Scientist: The target is a DUF177 domain-containing protein from Cyanophyceae.

Target sequence: MADQRTQLCPIAIQDLLAQPEGCRWQVEQPLAELATLTPVQGFIHVVAEGPLLRVEGAAATTVQLRCDRCLQPYEHRLEARASERIGLGIAGSDLEEALAFDAEGISEQLDPAGSFDPEQWLYEQLSLQLPQVCRCGPGCAGPACWGTEEPTIDPRWAALRKLQP

Starting minibinder: DLEILKFMIRRLQRMIHFIKRLLRFLKSSGKKDKDSKYMIEMLKKMLKFYEKEFKKVLREYRKEEKEEEKEIFKIKKKRKS

In silico complex, binder last:
């Protein structure tokens, strides 16, 4: 009935429309675009409902961040939980149409001839949960010394800390 | 170009956090008057707009990052030949 999957591969929207209970991913893996210290654990469930997809999911992982006060790396538990409605149609750029979608609680549009990408969805939800201010907590060593310039540690692009041009 | 996209992502993240803080404050105040309800609804619309823009820029970043990986791979292949 609902298809249970462990690999975060896209599913064609036409296949979702053919599944009345939708598709479910049980997630326990790293994400390609998010640097994490532990596998991402959670789930995603997508169900087609009329002209909409309803996407529900939750995920947790641990990331390395840098404290804004002491500039030392620390581990941060990153959690996301979201429920979204996605319209099935070719997205218009009309402002009036965008306001109508927002009033209906529709977060975005997908082409019905395309696919739903669960890995991209999960990456976006976890990225939205990254803290604005990074603090390592009560054991903080206090303000960094003068002249200390440490690069920001950001899991969205930490793997590309190579030489800049 | 990747640095511009990182900057845009950071700015959008700051705005999203700010709007979320305002929403938490207004909802916790318990005020039910027309002005408070109007402000909450307007902030919810703004939040959805900025979250959508955040996702767009994240998608652009991934595309540009993949293109740079392809160019680096081409350069490494030429050096070995």
């Amino acid at each position: 009935m609902a298809d249970q999957r462990t690999q975060l591969c896209p599913i064609a929207i036409q296949d979702l429309l053919a599944q009345p209970e939708g598709c479910r991913w049980q997630v326990e893996q790293p994400l390609a675009e998010l640097a994490t210290l532990t596998p991402v654990q959670g789930f995603i469930h997508v169900v087609a409902e009329g002209p909409l997809l309803r996407v529900e999911g939750a995920a947790a992982t641990t990331v390395q961040l840098r404290c804004d006060r002491c500039l030392q790396p620390y581990e941060h538990r990153l959690e996301a939980r979201a429920s979204e409605r996605i319209g099935l149609g070719i997205a218009g750029s009309d402002l009036e149409e965008a306001l109508a979608f927002d009033a209906e609680g529709i977060s975005e549009q997908l082409d019905p001839a395309g696919s739903f990408d669960p890995e991209q969805w999960l990456y976006e939800q976890l990225s939205l949960q990254l803290p604005q201010v990074c603090r390592c907590g009560p054991g903080c060593a206090g303000p960094a010394c003068w002249g200390t310039e440490e690069p920001t540690i950001d899991p969205r692009w930490a793997a590309l800390r190579k030489l800049q041009p | 170009d990747l640095e511009i996209l990182k900057f845009m992502i950071r700015r959008l993240q700051r705005m999203i956090h700010f709007i979320k803080r305002l929403l938490r404050f207004l909802k916790s105040s318990g005020k039910k008057d027309k002005d408070s309800k109007y402000m909450i609804e307007m902030l919810k619309k703004m939040l959805k707009f900025y979250e959508k823009e955040f996702k767009k820029v994240l998608r652009e970043y991934r595309k540009e990052e993949k293109e740079e990986e392809k160019e680096i791979f081409k350069i490494k292949k030429k050096r070995k030949s």

All structures and binding effects here are computed, not measured, and may be mistaken.

What does Arg14Leu/Lys45Arg/Lys48Ala/Phe54Ser do to the binder?

Colleague: It is predicted to weaken binding greatly. In the parent, Arg14 touches the target's Gln132, and Phe54 lies against its Ser127 and Leu128. The new design has no reliable placement. Trading a large nonpolar ring for serine plausibly costs packing, though the other changes may contribute.

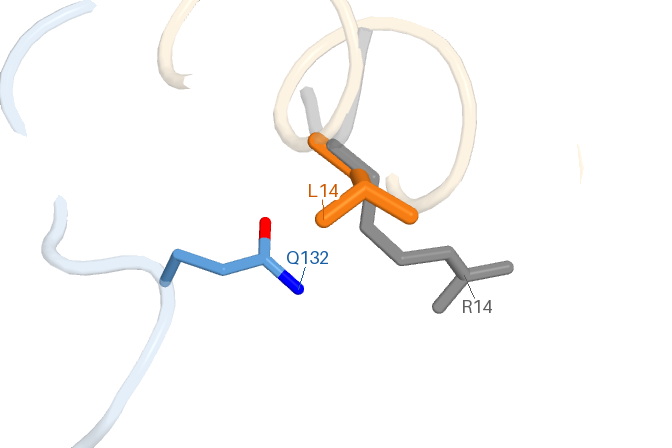
Arg14Leu overlaid on the parent's pose near Gln132, with the old side chain gray, the new one orange and the target blue. These views use one predicted model apiece and draw its polar contacts as dashes; the discussion ignores those that don't recur across predictions.

Scientist: And Arg14Gln/His17Ser/Tyr61Pro/Arg62Asn?

Colleague: That is predicted to be harmful. Arg62 forms a salt bridge with the target's Glu33 and a hydrogen bond with its Gln120, whereas short, neutral asparagine only grazes them. Tyr61's contact with the target's Trp157 disappears, and proline may distort the second helix. Positions 14 and 17 still reach the target's Gln132.

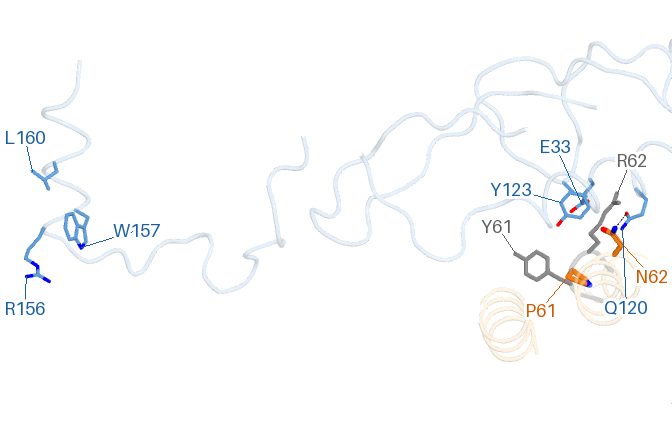
Arg62Asn and Tyr61Pro with the target's Glu33, Gln120, Tyr123 and Trp157.

Scientist: How about Arg10Lys/Phe54Arg?

Colleague: The prediction is much weaker binding, with no dependable pose. Arg10 only brushes the target's Trp157, and lysine keeps its charge. I suspect Phe54Arg more, since it puts a charge where a ring covered the target's nonpolar Leu128.

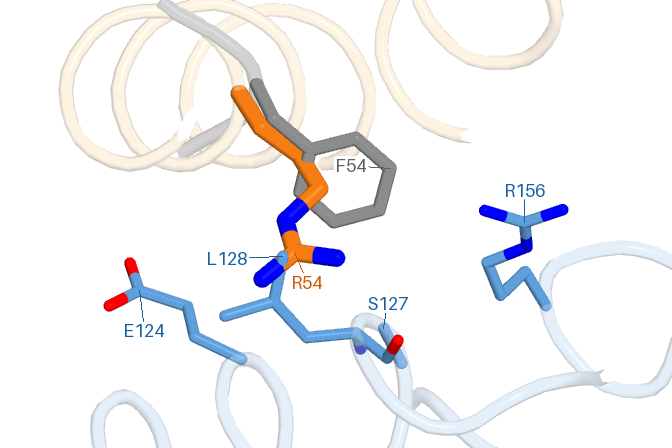
Phe54Arg overlaid on the parent's pose, near the target's Ser127 and Leu128.

Scientist: What happens with Arg10Tyr/Arg14Gln/His17Leu/Arg62Tyr?

Colleague: Together they are predicted to be very harmful. Tyrosine cannot reproduce Arg62's salt bridge to the target's Glu33, and the changes at 14 and 17 alter residues that meet its Gln132. The complex is too uncertain to show which matters most.

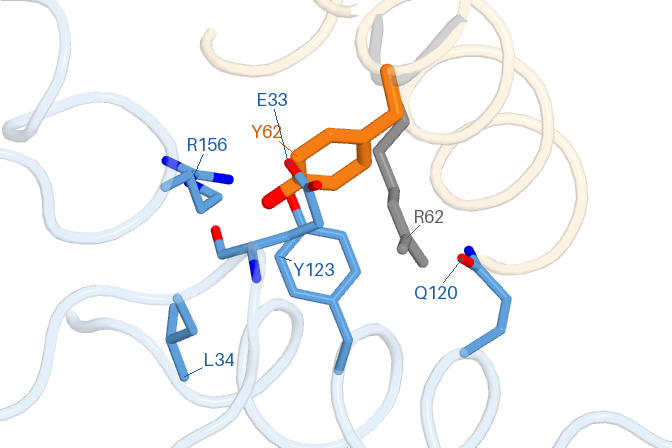
Arg62Tyr overlaid on the parent's pose, near the target's Glu33, Gln120 and Tyr123.

Scientist: And Glu51Phe/Leu58Asn?

Colleague: Binding is predicted to weaken sharply. In the parent, Glu51 rests against the target's Leu128, and Leu58 against its Tyr123 and Glu124. No trustworthy pose emerges afterward. Polar asparagine may suit that tyrosine ring poorly, though the added bulk at 51 could also interfere.

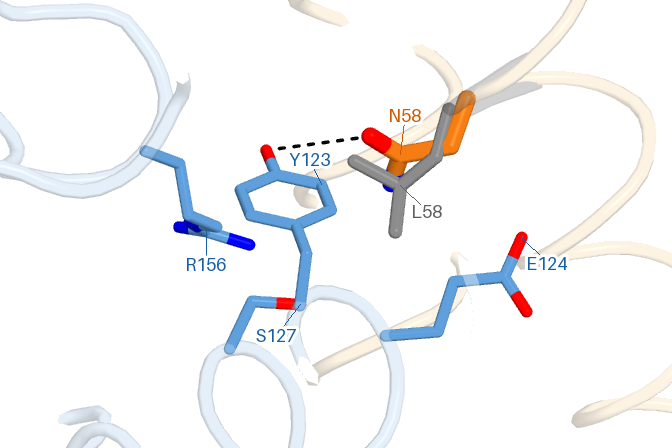
Leu58Asn beside the target's Tyr123, Glu124 and Ser127.

Scientist: What comes of Arg14Ala/Glu41Lys/Lys45Tyr/Arg79Lys?

Colleague: This set is predicted to be helpful, and it becomes the parent. Ala14 keeps only a faint contact with the target's Gln132, so arginine seems dispensable there. Tyr45 newly brushes the target's Ala100, while positions 41 and 79 stay off the interface. His17 loses the target's Pro131. These contacts don't explain the gain.

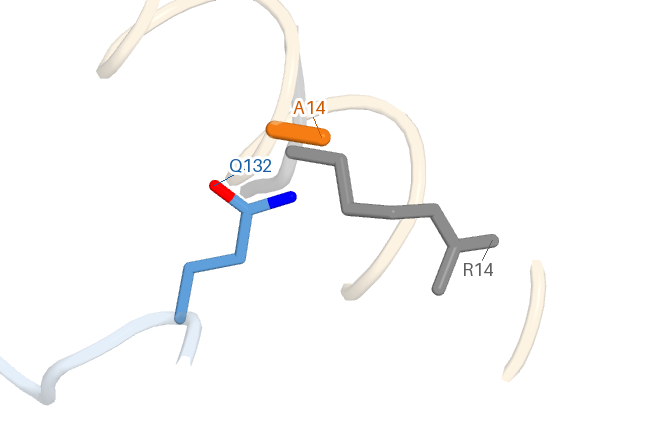
Arg14Ala next to the target's Gln132.

Scientist: What about Lys6Pro/Lys52Asp?

Colleague: That pair is predicted to weaken binding substantially. Lys6's contact with the target's Trp157 is gone, as is His17's with its Gln132. Asp52 settles against the target's Ser107 and Lys48 gains contacts nearby, evidently without compensating. Proline may disrupt the first helix, and aspartate may be unwelcome near the target's Glu108.

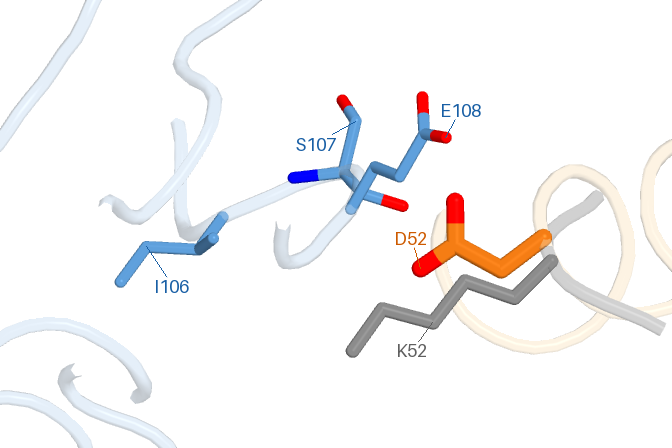
Lys52Asp beside the target's Ile106, Ser107 and Glu108.

Scientist: And Gln13Trp/Ala14Asn/Leu58Ser/Lys76Glu?

Colleague: It is predicted to be very harmful, leaving the binder without a credible position. Gln13 hydrogen-bonds to the target's Arg156 and the backbone of its Leu130 and Pro131, an arrangement bulky tryptophan probably cannot copy. Serine also removes Leu58's nonpolar surface. The parent's residues at 14 and 76 make only marginal contact.

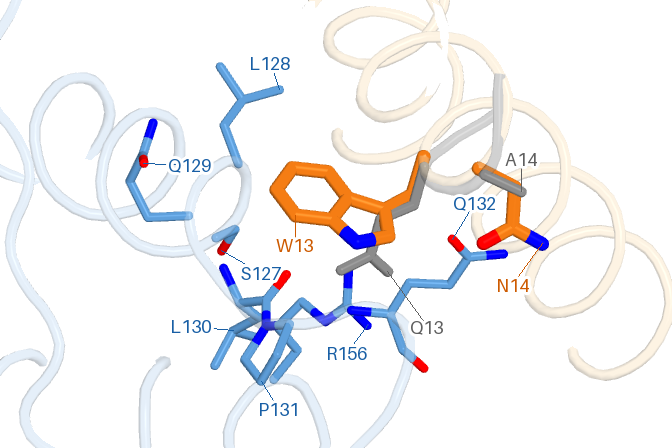
Gln13Trp and Ala14Asn overlaid on the parent's pose, near the target's Leu130, Pro131, Gln132 and Arg156.

Scientist: How does Ala14Tyr/Arg59Gln fare?

Colleague: It is predicted to weaken binding considerably. Arg59 forms salt bridges with the target's Glu108 and Glu124, which neutral glutamine cannot do. Tyrosine might also fit poorly beside the target's Gln132, but the pose is too uncertain to tell.

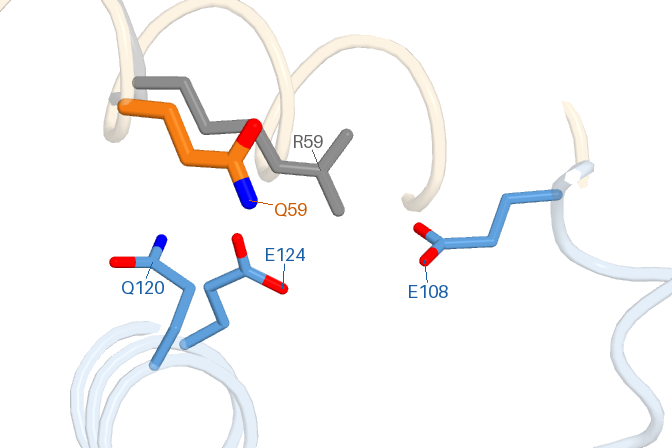
Arg59Gln overlaid on the parent's pose, near the target's Glu108 and Glu124.

Scientist: And Lys6Val/Ala14Asp/Arg59Gln/Arg62Phe?

Colleague: This too is predicted to be very harmful, with no convincing complex. It removes the arginines that pair with the target's Glu33, Glu108 and Glu124, and adds a negative charge. Poorer charge matching is a likely reason, although Lys6's contact with the target's Trp157 is also at stake.

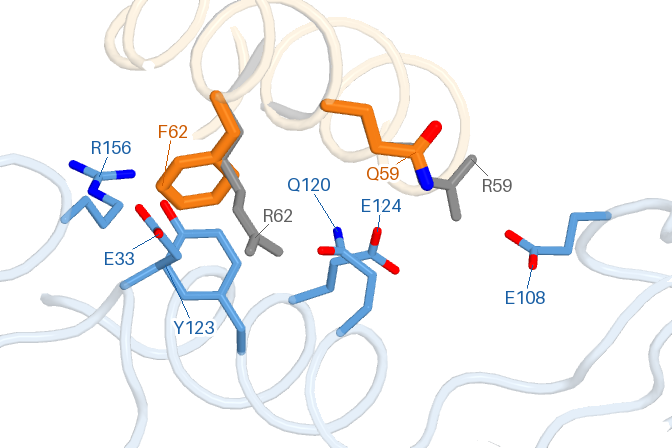
Arg62Phe and Arg59Gln overlaid on the parent's pose, near the target's Glu33, Glu108 and Glu124.

Scientist: What does Tyr45Asp/Phe54Val do?

Colleague: It is predicted to weaken binding. Valine retains the target's Leu128 but no longer reaches its Ser127, and Asp45 loses tyrosine's light touch on its Ala100. Leu58 also parts from the target's Glu124. The drop is milder than in the designs with serine or arginine at 54, perhaps because valine preserves some nonpolar packing.

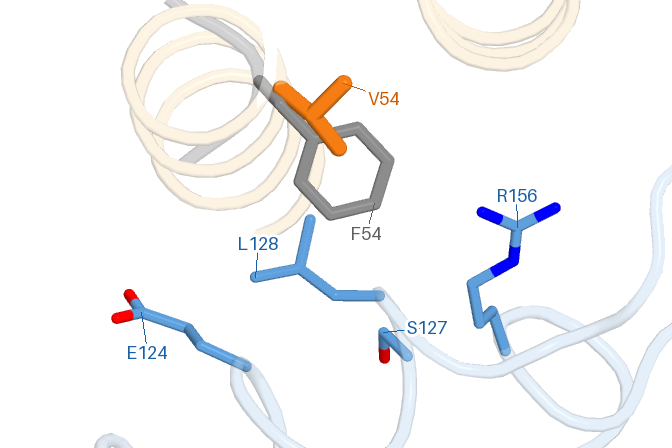
Phe54Val beside the target's Ser127 and Leu128.

Scientist: And Gln13Arg/Glu65Gln?

Colleague: Binding is predicted to strengthen, so this becomes the parent. The binder shifts, and Arg13 trades glutamine's hydrogen bonds for one to the backbone of the target's Ser127, while lying along its Leu128, Leu130 and Gln132. Gln65 rests against the target's Glu33, probably relieving the repulsion between glutamates. Either change could drive the gain.

Elsewhere, Arg10 forms a backbone hydrogen bond with the target's Gln132, Ile16 meets its Leu128, and His17 bonds to that leucine's backbone. Lys6, Ile9 and Tyr61 all leave the target's Trp157, so that patch appears dispensable in this pose.

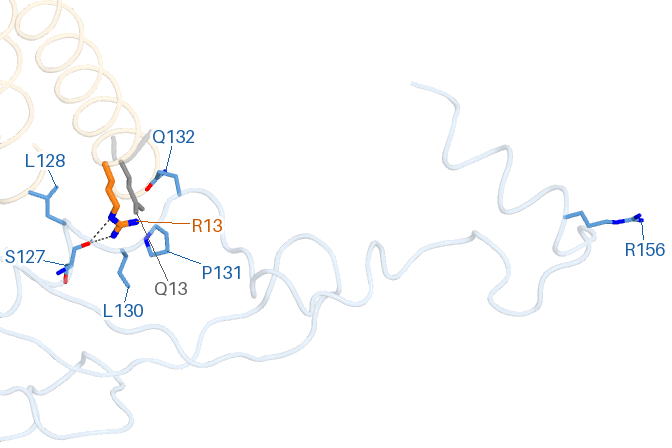
Gln13Arg with the target's Ser127, Leu128, Leu130 and Gln132.

Scientist: What about Glu51Lys/Lys52Gly?

Colleague: These changes are predicted to be very harmful. Lys51 only skims the target's Leu128, where Glu51 now has no lasting contact, and glycine gives up most of Lys52's contact with its Ser107. Farther away, Arg62 loses its bonds to the target's Ala32 and Glu119, and Gln65 leaves its Glu33. Flexible glycine may loosen the helix that carries them.

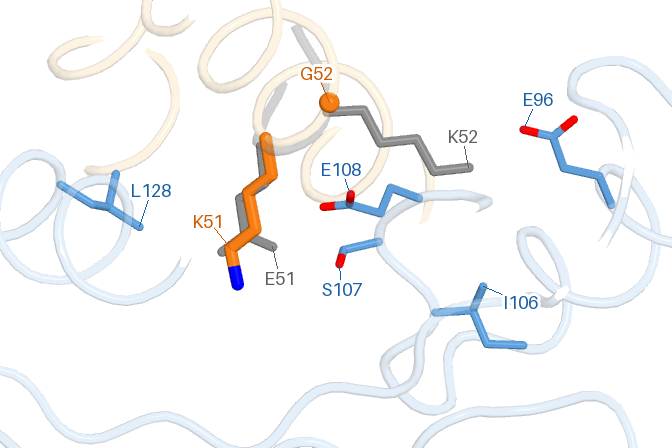
Lys52Gly and Glu51Lys with the target's Ser107, Glu108 and Leu128.

Scientist: How about Arg13Ile/His17Ser?

Colleague: A large loss of binding is predicted. The hydrogen bonds to the target's backbone at Ser127 and Leu128 vanish, and both new residues reach only its Gln132, serine faintly. Isoleucine's side chain cannot donate a hydrogen bond, and serine is probably too short. The binder shifts, gaining a bond from Lys48 to the target's Glu104 but losing Ile16's packing and Lys55's salt bridge to its Glu108.

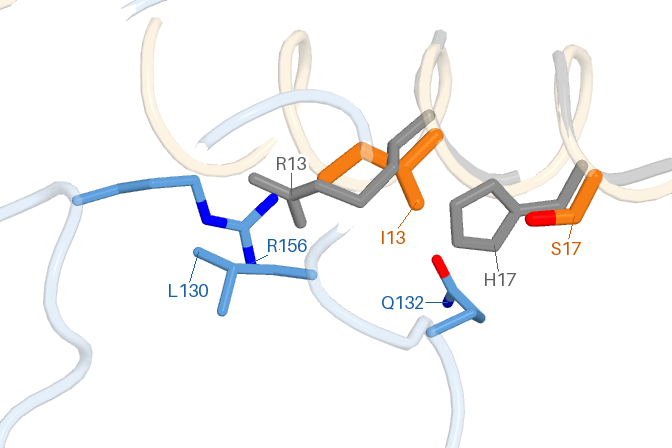
Arg13Ile and His17Ser near the target's Leu130 and Gln132, with the parent overlaid on the new pose.

Scientist: And Lys48Tyr/Leu58Ser/Arg62Trp/Lys66His?

Colleague: The combination is predicted to weaken binding markedly. In a shifted pose, Tyr48 gains a hydrogen bond to the target's Glu97 and contact with its Ala98 and Phe101. However, Ser58 hardly reaches the target's Tyr123, Trp62 touches its Glu33 and Glu119 without arginine's salt bridges, and His66 only brushes that Glu33. Those losses seem to outweigh the new patch.

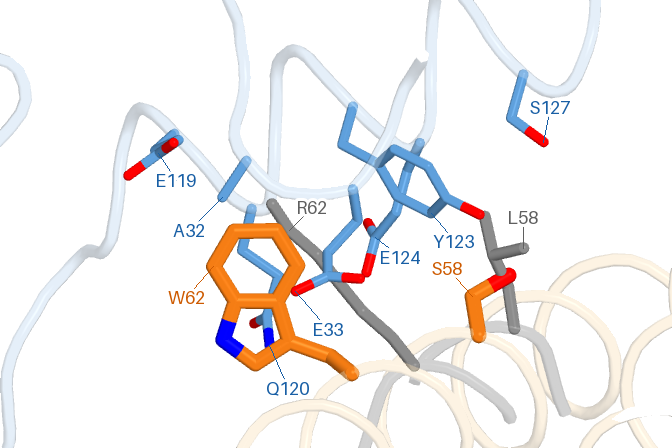
Arg62Trp and Leu58Ser with the target's Glu33, Glu119 and Tyr123.

Scientist: Which design is best overall?

Colleague: The one carrying Gln13Arg/Arg14Ala/Glu41Lys/Lys45Tyr/Glu65Gln/Arg79Lys. It is predicted to bind far better than the start, with a confidently modelled interface.

Its sequence is: DLEILKFMIRRLRAMIHFIKRLLRFLKSSGKKDKDSKYMIKMLKYMLKFYEKEFKKVLREYRKEQKEEEKEIFKIKKKKKS

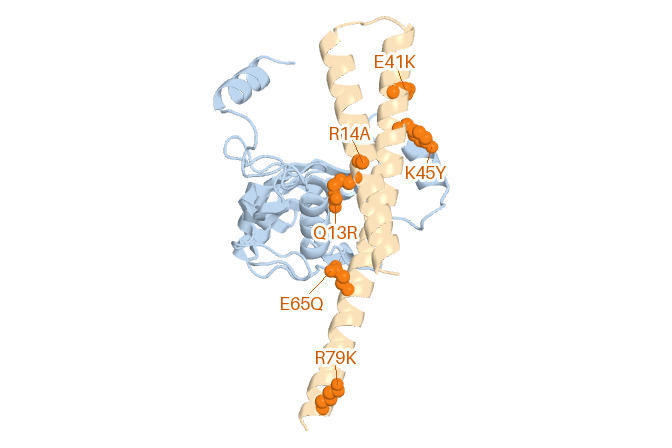
The final complex, with the target pale blue, the binder pale orange and side chains that differ from the start as orange spheres.

Scientist: So what does this target want from a binder?

Colleague: The predictions favor nonpolar packing flanked by positive charge, though every design combines changes, so individual roles are inferred. The binder's Phe54 and Leu58, helped by Ile16, cover the target's helix from Tyr123 to Leu128. Lys55, Arg59 and Arg62 pair with the target's Glu84, Glu108, Glu124, Glu33 and Glu119.

On the first helix, they favor hydrogen-bond donors long enough to reach the target's backbone, as Arg13 and His17 do, and small alanine suffices at 14. At the edges, Tyr45 meets the target's Phe101, Lys52 its Ser107, and neutral Gln65 its Glu33.

They argue against small or polar replacements at 54 and 58, losing the charge at 59 or 62, and putting proline or glycine in the helices.